# Nanobody replacements at the surface of a CFEM domain-containing protein

The target was a CFEM domain-containing protein from leotiomyceta.

Target sequence: MKFSTTMIAIAAAGLASAQLPNVPRCSINCFVSALTSDGCSQLLDFKCHCQKPELVTTITPCVEAACGYNDRVSVSNIVVAQCSSAGHPIDIPPVATKA

Starting nanobody, numbered sequentially along the chain: QVQLQESGGGLVMTGGSLRLSCAVSGRSGRPLYMAWFRQAPGKEREFVSGMRISGGRTYSADSVKDRFTISRDKTKNTVYLQMNSLKPEDTAVYYCAALVVRGGPNSPFGVLKLYWGQGTQVTVSS

Predicted structure:
């Protein structure tokens, strides 16, 4: 009788985060583009996104065009941290510095 | 907070059409992407169709891309799902979702947050 209440309500514990904090404003459209075009069924499900090459290949040129160096580093750190937390660590090429 | 309200669900015969609407209110955030998901009894919620608000690029699941079209009305901040050639397997609760950036426009950072509507039932009978 009483067992089912909490288990069903908590079954979404494997659900991707309902939000992605501390995203540089210049990179927001880059995240939207990468996360909406890779075939994952959940928009913020980094267990899925981190297994798609589109995550890096879409986000990297976008942030290079839209963000300065420090913000590109922040994006790289966010993606690495999200993928590590999701159990699918990835490598991202070093953020290029330009003169 | 952002509030999403679906409408347009109902009972329809196989081969029929329905148009779902999702109205956005409370506009404290800026929707960047809006999408439709559906959940049939005993199944996981699945993506149906989505739209990036800037640029208007759309995405649809393979099972519906020839039959369902997502669109929006800029003047009403409303997203639609036109569902044609409906089949019994399209029977589900349809949910609207919005990906919104939170935070002041002068902040160097934002939060991407996902909001869900309450759902509207679509039943396709033979």
């Amino acid at each position: 009788m009483k067992f089912s209440t909490t288990m069903i309500a908590i079954a979404a514990a494997g659900l991707a985060s309902a939000q992605l904090p501390n995203v540089p404003r210049c990179s927001i459209n880059c995240f939207v583009s990468a996360l909406t075009s890779d075939g994952c069924s959940q928009l913020l499900d980094f267990k899925c996104h981190c297994q798609k090459p589109e995550l890096v290949t879409t986000i990297t040129p976008c942030v290079e065009a839209a963000c300065g160096y420090n913000d590109r580093v922040s994006v790289s750190n966010i993606v690495v941290a999200q993928c590590s937390s999701a159990g699918h660590p990835i490598d991202i090429p070093p953020v290029a510095t330009k003169a | 907070q952002v509030q999403l309200q679906e409408s347009g669900g109902g009972l329809v015969m196989t081969g029929g059409s329905l148009r779902l609407s999702c109205a956005v209110s409370g506009r404290s955030g800026r929707p960047l992407y809006m999408a439709w998901f559906r959940q049939a009894p005993g199944k996981e919620r699945e993506f149906v169709s989505g739209m990036r608000i800037s640029g208007g690029r759309t995405y649809s699941a393979d099972s519906v891309k020839d039959r369902f079209t997502i669109s929006r009305d800029k003047t009403k901040n409303t997203v639609y799902l036109q569902m044609n050639s409906l089949k019994p397997e399209d029977t589900a609760v349809y949910y609207c979702a919005a990906l919104v950036v939170r935070g002041g426009p002068n902040s160097p950072f934002g939060v991407l947050k996902l909001y869900w509507g309450q759902g509207t039932q679509v039943t396709v009978s033979s």

All structures and binding outcomes here were computed, and none was measured in an experiment.

## The CDR3 backbone and its CDR1 and CDR2 neighbours

The first mutant combined Pro108Gly and Lys113Asp in the binder's CDR3, and predicted binding was reduced relative to the start. Gly108 kept proline's backbone hydrogen bond with target Arg25, and Asp113 added a hydrogen bond to target Gln19, against which lysine had only rested. However, binder Ser107 and Gly110 lost their backbone bonds to target Arg25 and Asn22, respectively. Trading rigid proline for glycine may have loosened the loop. The starting design remained the running best.

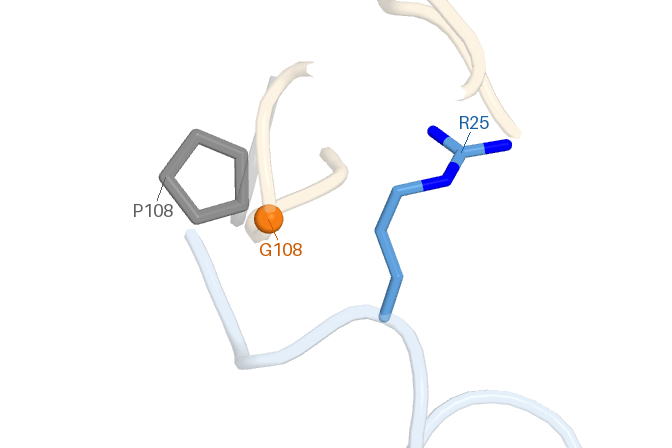
Pro108Gly beside target Arg25, with the old side chain in gray, the new one in orange and the target in blue. The close-ups each come from a single predicted structure, whose polar contacts are dashed; the text counts only contacts that most of the models share.

Leu32Gly in CDR1 with Gly104Asp in CDR3 was predicted to impair binding. Leucine had leaned on target Val32, whereas glycine made no lasting contact. Asp104 preserved the backbone bond to target Arg25, but neighbouring binder Gly103 lost its own, so either replacement could have been responsible.

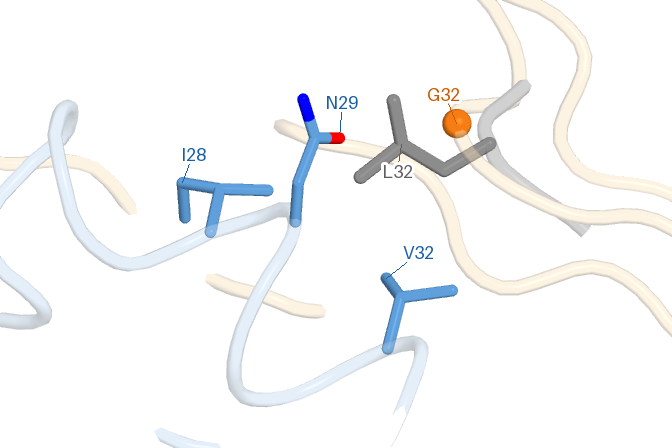
Leu32Gly near target Ile28, Asn29 and Val32.

A mutant carrying Arg52Thr, Gly110Phe and Leu114Tyr was expected to be a far weaker binder. In CDR2, Arg52 had hydrogen-bonded to target Ser33. In CDR3, Gly110 had paired with the backbone of target Asn22 and Val23, and Leu114 with that of target Ala18. The mutant could not be placed reliably, so its contacts were unknown, but a close backbone pairing may have left little room for a ring at 110.

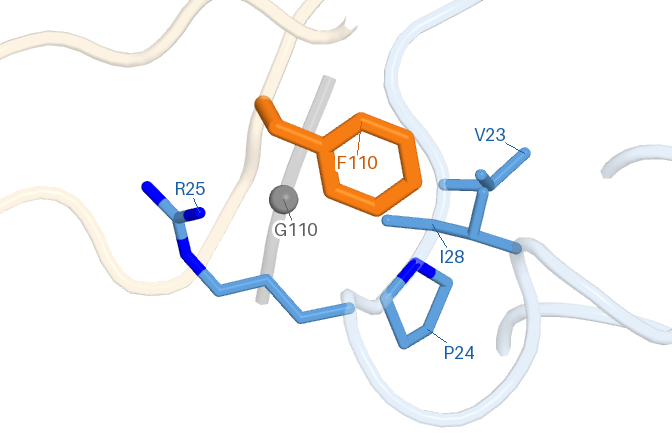
Gly110Phe with target Val23, Pro24, Arg25 and Ile28.

Predicted binding was reduced by Gly104Lys and Leu112Phe, both in CDR3. Lys104 still bonded to target Arg25 through its backbone. Phe112 settled among target Leu20, Ile28, Phe31 and Val32, a hydrophobic patch suited to an aromatic ring, but gave up leucine's backbone bond with Leu20. Binder Gly110 also lost its bond with target Asn22, suggesting that the added bulk came at the expense of backbone alignment.

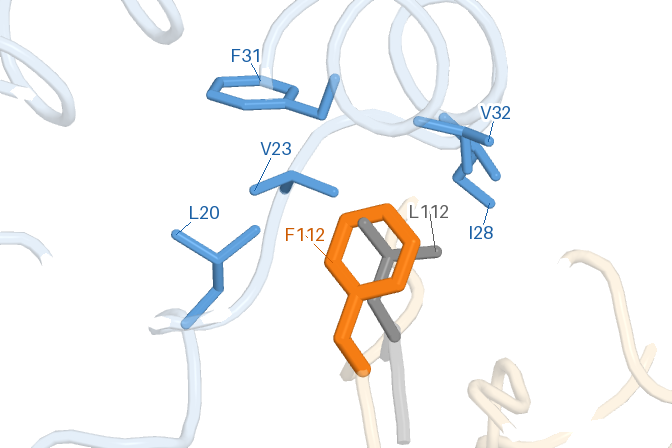
Leu112Phe among target Leu20, Ile28, Phe31 and Val32.

Arg30Tyr, Leu112His and Leu114Phe together were predicted to be strongly deleterious. Arg30 in CDR1 had no persistent target contact, while the CDR3 leucines had bonded to the backbone of target Leu20 and Ala18. No dependable complex emerged. A polar histidine might have been a poor match for the hydrophobic surroundings of binder position 112.

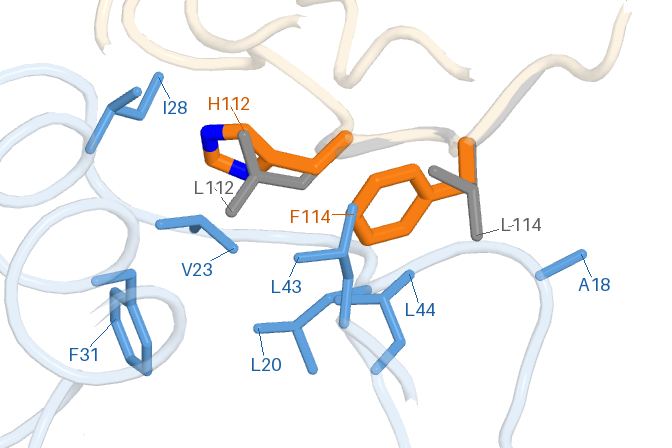
Leu112His and Leu114Phe, laid onto the earlier pose, near target Ala18, Leu20, Phe31 and Leu43.

With Leu99Ser and Gly104Ile in CDR3, predicted binding was greatly reduced. Binder Leu99 had touched target Leu44, a nonpolar contact that a small, polar serine would struggle to keep. Gly104 had bonded to target Arg25, and branched isoleucine could have restricted its backbone. Both explanations were inferences, as the mutant's placement was uncertain.

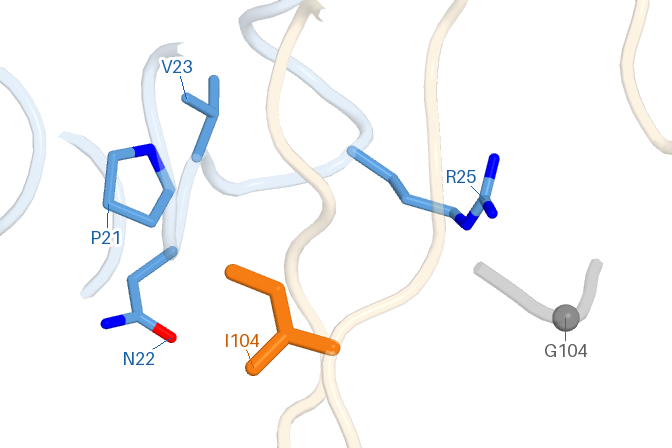
Gly104Ile, overlaid on the earlier pose, near target Asn22, Val23 and Arg25.

Pairing Leu112Phe with Lys113Gln gave what was expected to be a weaker binder. Phe112 again exchanged its backbone bond for packing against target Leu20, Ile28, Phe31 and Val32. Gln113 let go of target Gln19, and binder Gly110 and Leu114 lost backbone bonds with target Asn22 and Ala18. A similar result with a different partner cast suspicion on Phe112, although it was never tested alone.

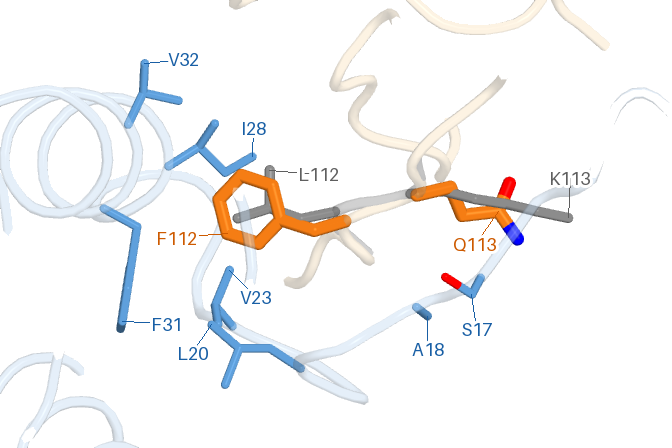
Leu112Phe and Lys113Gln near target Ala18, Leu20, Ile28 and Phe31, with the old binder laid onto the new pose.

Phe109Tyr with Leu114Trp was predicted to impair binding severely. Binder Phe109 had lain across target Asn22, Val23 and Pro24, and Leu114 against target Leu43. Tyrosine added only a hydroxyl, whereas tryptophan added considerable bulk. Crowding at 114 was therefore plausible, but there was no trustworthy structure to confirm it.

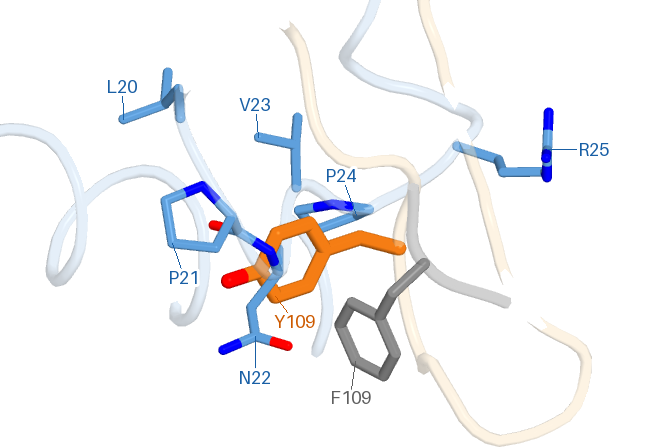
Phe109Tyr, superposed on the earlier pose, beside target Asn22, Val23 and Pro24.

## The target helix and the loop around Leu43

The adjacent CDR1 replacements Leu32Phe and Tyr33Lys were predicted to be highly deleterious. Leu32 had met Val32 on the target helix, while Tyr33 had spanned target Thr36 and Leu43. The new contacts could not be established, but a flexible, charged lysine seemed a poor substitute for a broad ring on this largely nonpolar surface.

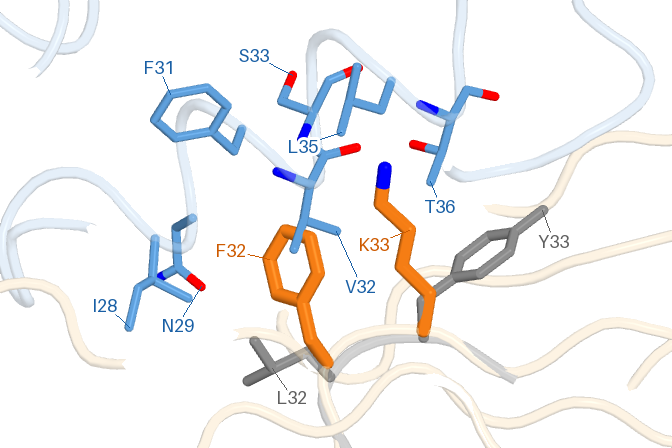
Leu32Phe and Tyr33Lys, laid onto the earlier pose, facing target Ile28, Val32 and Thr36.

Combining Leu99Ser and Leu114Phe sharply reduced predicted binding. These binder leucines had contacted target Leu44 and Leu43, respectively, so the mutant shrank one partner of that loop and enlarged the other. It yielded no reliable bound arrangement, as had happened with each replacement in earlier combinations.

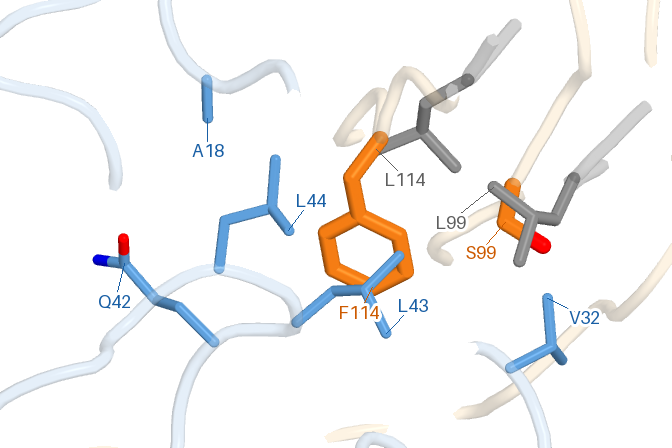
Leu99Ser and Leu114Phe around target Ala18, Val32, Leu43 and Leu44.

The mutant with Tyr33Trp and Gly110His was expected to be a much weaker binder. Both replacements added bulk, one where the binder had met target Thr36 and Leu43, the other along target Asn22 and Val23. Its binding geometry stayed unresolved. Like phenylalanine before it, histidine may not have fitted the space or backbone shape used by Gly110.

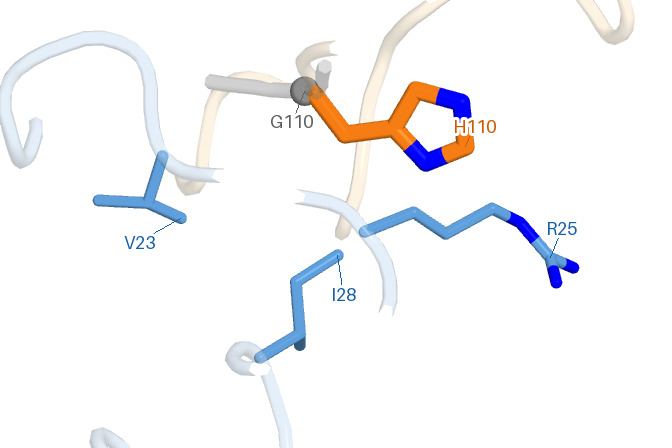
Gly110His near target Val23, Arg25 and Ile28.

## The target strand and its flanking residues

Leu112Pro with Leu114Tyr was predicted to impair binding greatly. Both leucines had formed backbone bonds with the target strand, at Leu20 and Ala18. Proline lacks an amide hydrogen and fits poorly into paired strands, which offered a possible reason, although no credible complex was obtained. Every mutant with an aromatic residue at binder position 114 had fared similarly.

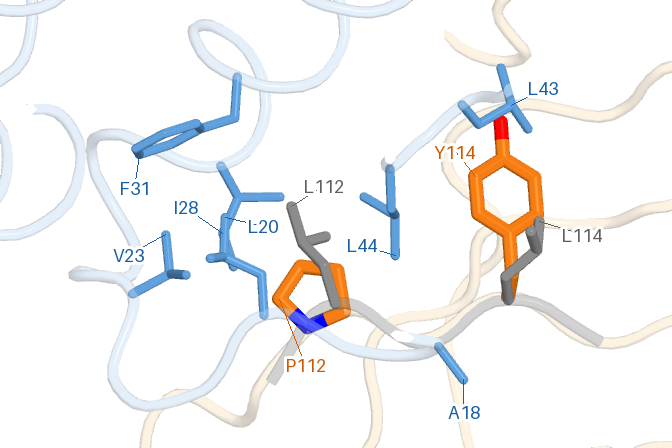
Leu112Pro and Leu114Tyr, overlaid on the earlier pose, with target Ala18, Leu20, Leu43 and Leu44.

For the CDR3 pair Pro108Glu and Val111Phe, predicted binding was reduced. Glu108 retained the backbone bond with target Arg25. Phe111 stayed against target Gln19 but touched Asn22 in place of Pro21, and binder Leu112 gained contact with target Ile28. Once more the bond between binder Gly110 and target Asn22 disappeared, perhaps a sign that CDR3 had shifted unfavorably.

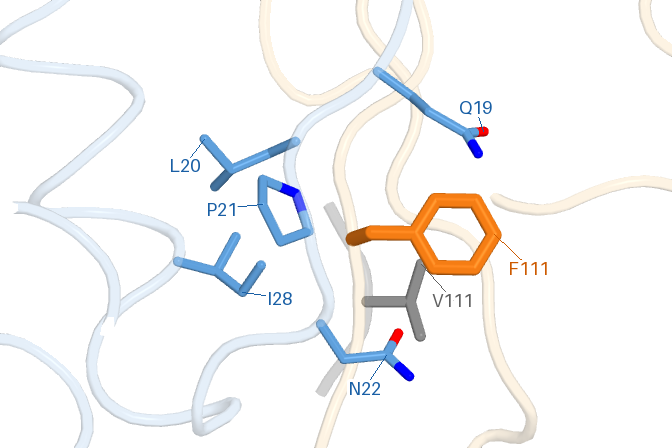
Val111Phe beside target Gln19, Pro21 and Asn22.

Arg52Phe with Leu114Glu was predicted to improve binding, and this mutant became the running best. In CDR2, Phe52 replaced arginine's hydrogen bond to target Ser33 with packing against Val32 and Ser33. Glu114 kept leucine's backbone bond with target Ala18 and its contact with Leu43, and added a backbone bond to target Ser17. It also touched target Leu44 and hydrogen-bonded to the backbone of Leu43 and Leu44.

A carboxylate can accept hydrogen bonds from exposed backbone amides, which may explain how glutamate suited a loop that looked hydrophobic from its side chains. Binder Leu99 also gained contact with target Val32 and Leu43. Since the replacements arrived together, neither could take sole credit.

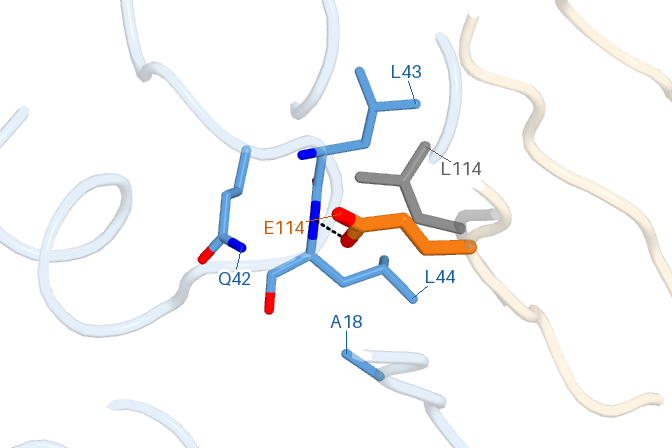
Leu114Glu with target Ala18, Gln42, Leu43 and Leu44, the old binder being laid onto the new pose.

On this new background, Gly110Phe and Glu114Arg were predicted to be severely deleterious. Arginine could not accept the hydrogen bonds that glutamate appeared to receive from target Leu43 and Leu44, and phenylalanine again displaced the glycine paired with target Asn22 and Val23. Either might have sufficed, and the mutant had no well-defined position on the target.

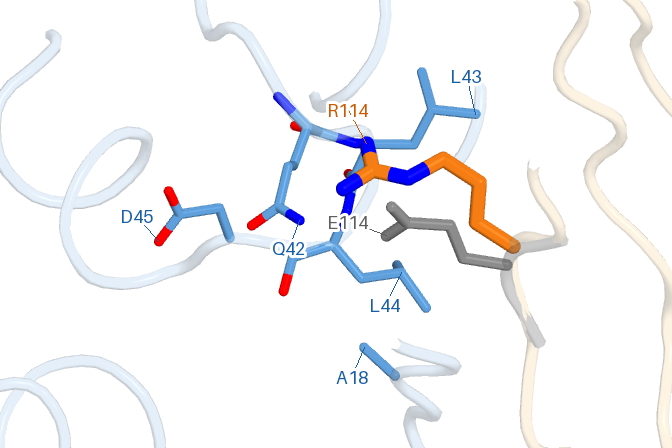
Glu114Arg, superposed on the earlier pose, near target Gln42, Leu43, Leu44 and Asp45.

Predicted binding was improved by Leu32Ile, Arg102Gly and Val111Thr, and all three were carried into the running best. Their own contacts did little to explain why. Ile32 still met target Val32, Gly102 only grazed target Arg25 as arginine had, and Thr111, similar in shape to valine, stayed against target Gln19 and Pro21. Elsewhere, binder Glu114 paired with the backbone of target Ser17 and Tyr115 reached target Ala16, while binder Leu112 lost contact with target Ile28 and Phe31. Removing a positive charge near target Arg25 may have helped.

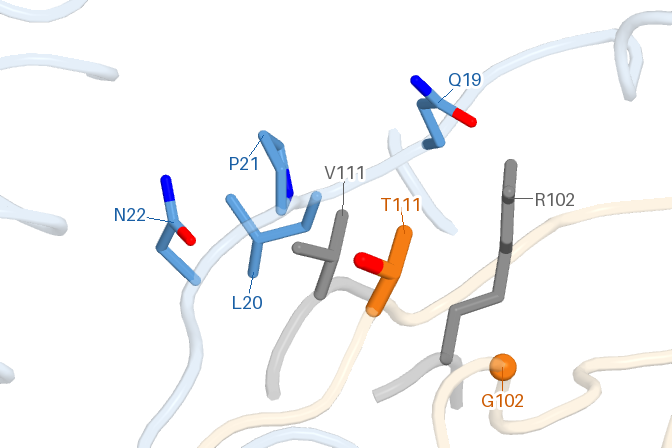
Val111Thr and Arg102Gly, shown with target Gln19, Leu20, Pro21 and Asn22.

Adding Leu99Trp and Pro108Asp was expected to give a far weaker binder. By then Leu99 sat against target Val32, Leu43 and Leu44, where tryptophan may have been too large. Aspartate removed proline's constraint on the backbone that bonded to target Arg25. Without a reliable complex, these possibilities could not be separated.

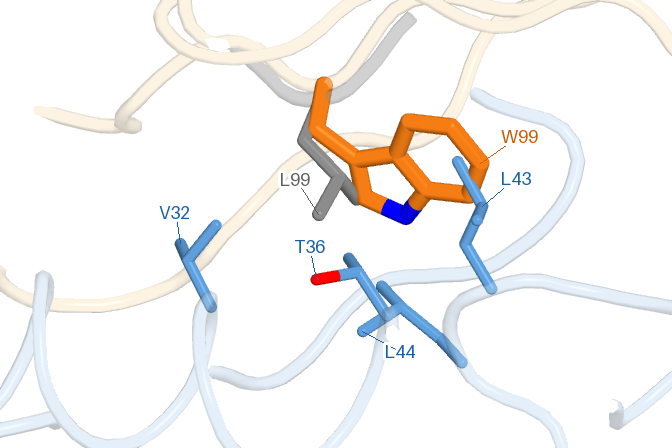
Leu99Trp, laid onto the earlier pose, among target Val32, Thr36, Leu43 and Leu44.

The CDR3 replacements Phe109Thr and Lys113Thr were predicted to be beneficial, and both joined the running best. Thr109 maintained the ring's contacts with target Asn22, Val23 and Pro24 and added a backbone bond to Arg25. Lys113 had by then come to rest on target Ala16, whereas Thr113 packed against target Gln19 and hydrogen-bonded to it. Threonine favors extended backbones and offers a short-range hydroxyl, which may have suited the strand pairing. Binder Tyr33 also gained a hydrogen bond to target Thr36, and framework Phe37 and Phe47 reached target Gln42 and Ser37, although binder Ile32 and Phe52 lost contact with target Val32 and Ser33, respectively.

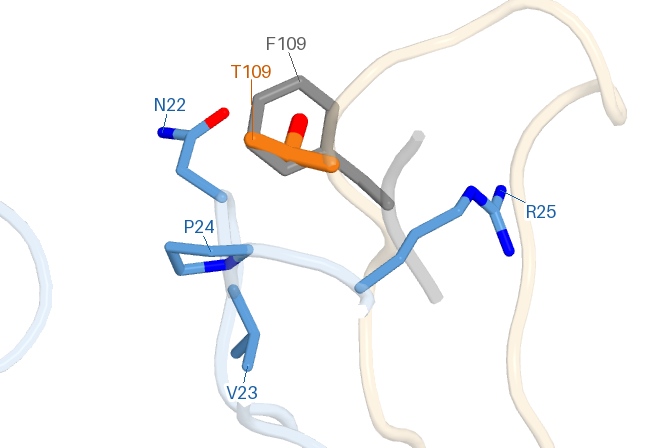
Phe109Thr alongside target Asn22, Val23, Pro24 and Arg25.

Leu99Phe with Leu112Ala greatly reduced predicted binding, so the running best stood. Phenylalanine may have crowded target Val32, Leu43 and Leu44, while alanine would have lacked the reach with which binder Leu112 touched target Leu20. The mutant's placement was too uncertain to check either idea.

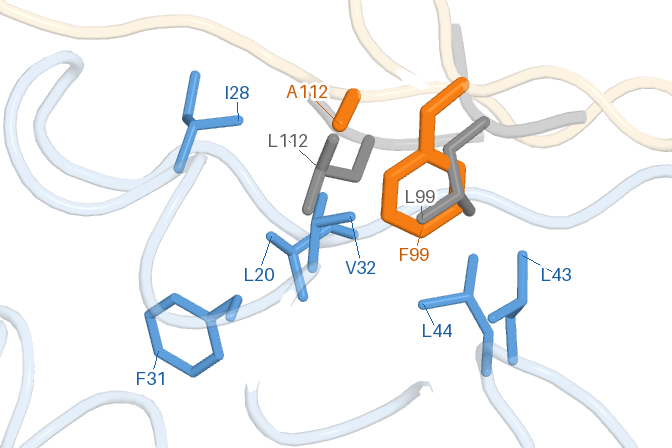
Leu99Phe and Leu112Ala, overlaid on the earlier pose, with target Leu20, Phe31, Val32, Leu43 and Leu44.

## The whole interface

The best design overall carried Leu32Ile, Arg52Phe, Arg102Gly, Phe109Thr, Val111Thr, Lys113Thr and Leu114Glu. It was expected to be a far stronger binder than the start, and its interface was modelled with confidence.

Final sequence: QVQLQESGGGLVMTGGSLRLSCAVSGRSGRPIYMAWFRQAPGKEREFVSGMFISGGRTYSADSVKDRFTISRDKTKNTVYLQMNSLKPEDTAVYYCAALVVGGGPNSPTGTLTEYWGQGTQVTVSS

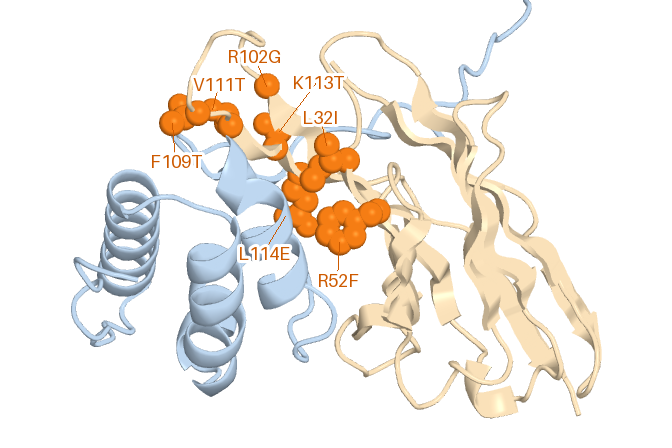
The final complex, with the target in pale blue, the binder in pale orange and side chains that differ from the start as orange spheres.

The predictions favored a binder whose CDR3 ran along the target backbone from Ser17 to Arg25, hydrogen-bonding through binder positions 108, 110, 112 and 114, with the backbone at 103, 104, 107 and 109 also engaging target Arg25. Along that stretch they favored keeping Gly104, Pro108, Gly110 and Leu112, with compact threonines at 109, 111 and 113. Glutamate at 114 linked the target strand to the backbone of target Leu43 and Leu44. Against the target helix and the following loop, the preferred binder had a medium-sized aliphatic residue at 99 and aromatic rings at 33 and 52, supported by framework Phe37 and Phe47.

The predictions disfavored rings at binder positions 110 and 112, aromatic residues or arginine at 114, serine or aromatic residues at 99, and the loss of Pro108 or Tyr33. Because every mutant combined replacements, these preferences remained inferences. The recurring pattern was that extra side-chain packing did not improve predicted binding when backbone hydrogen bonds to the target were lost along with it.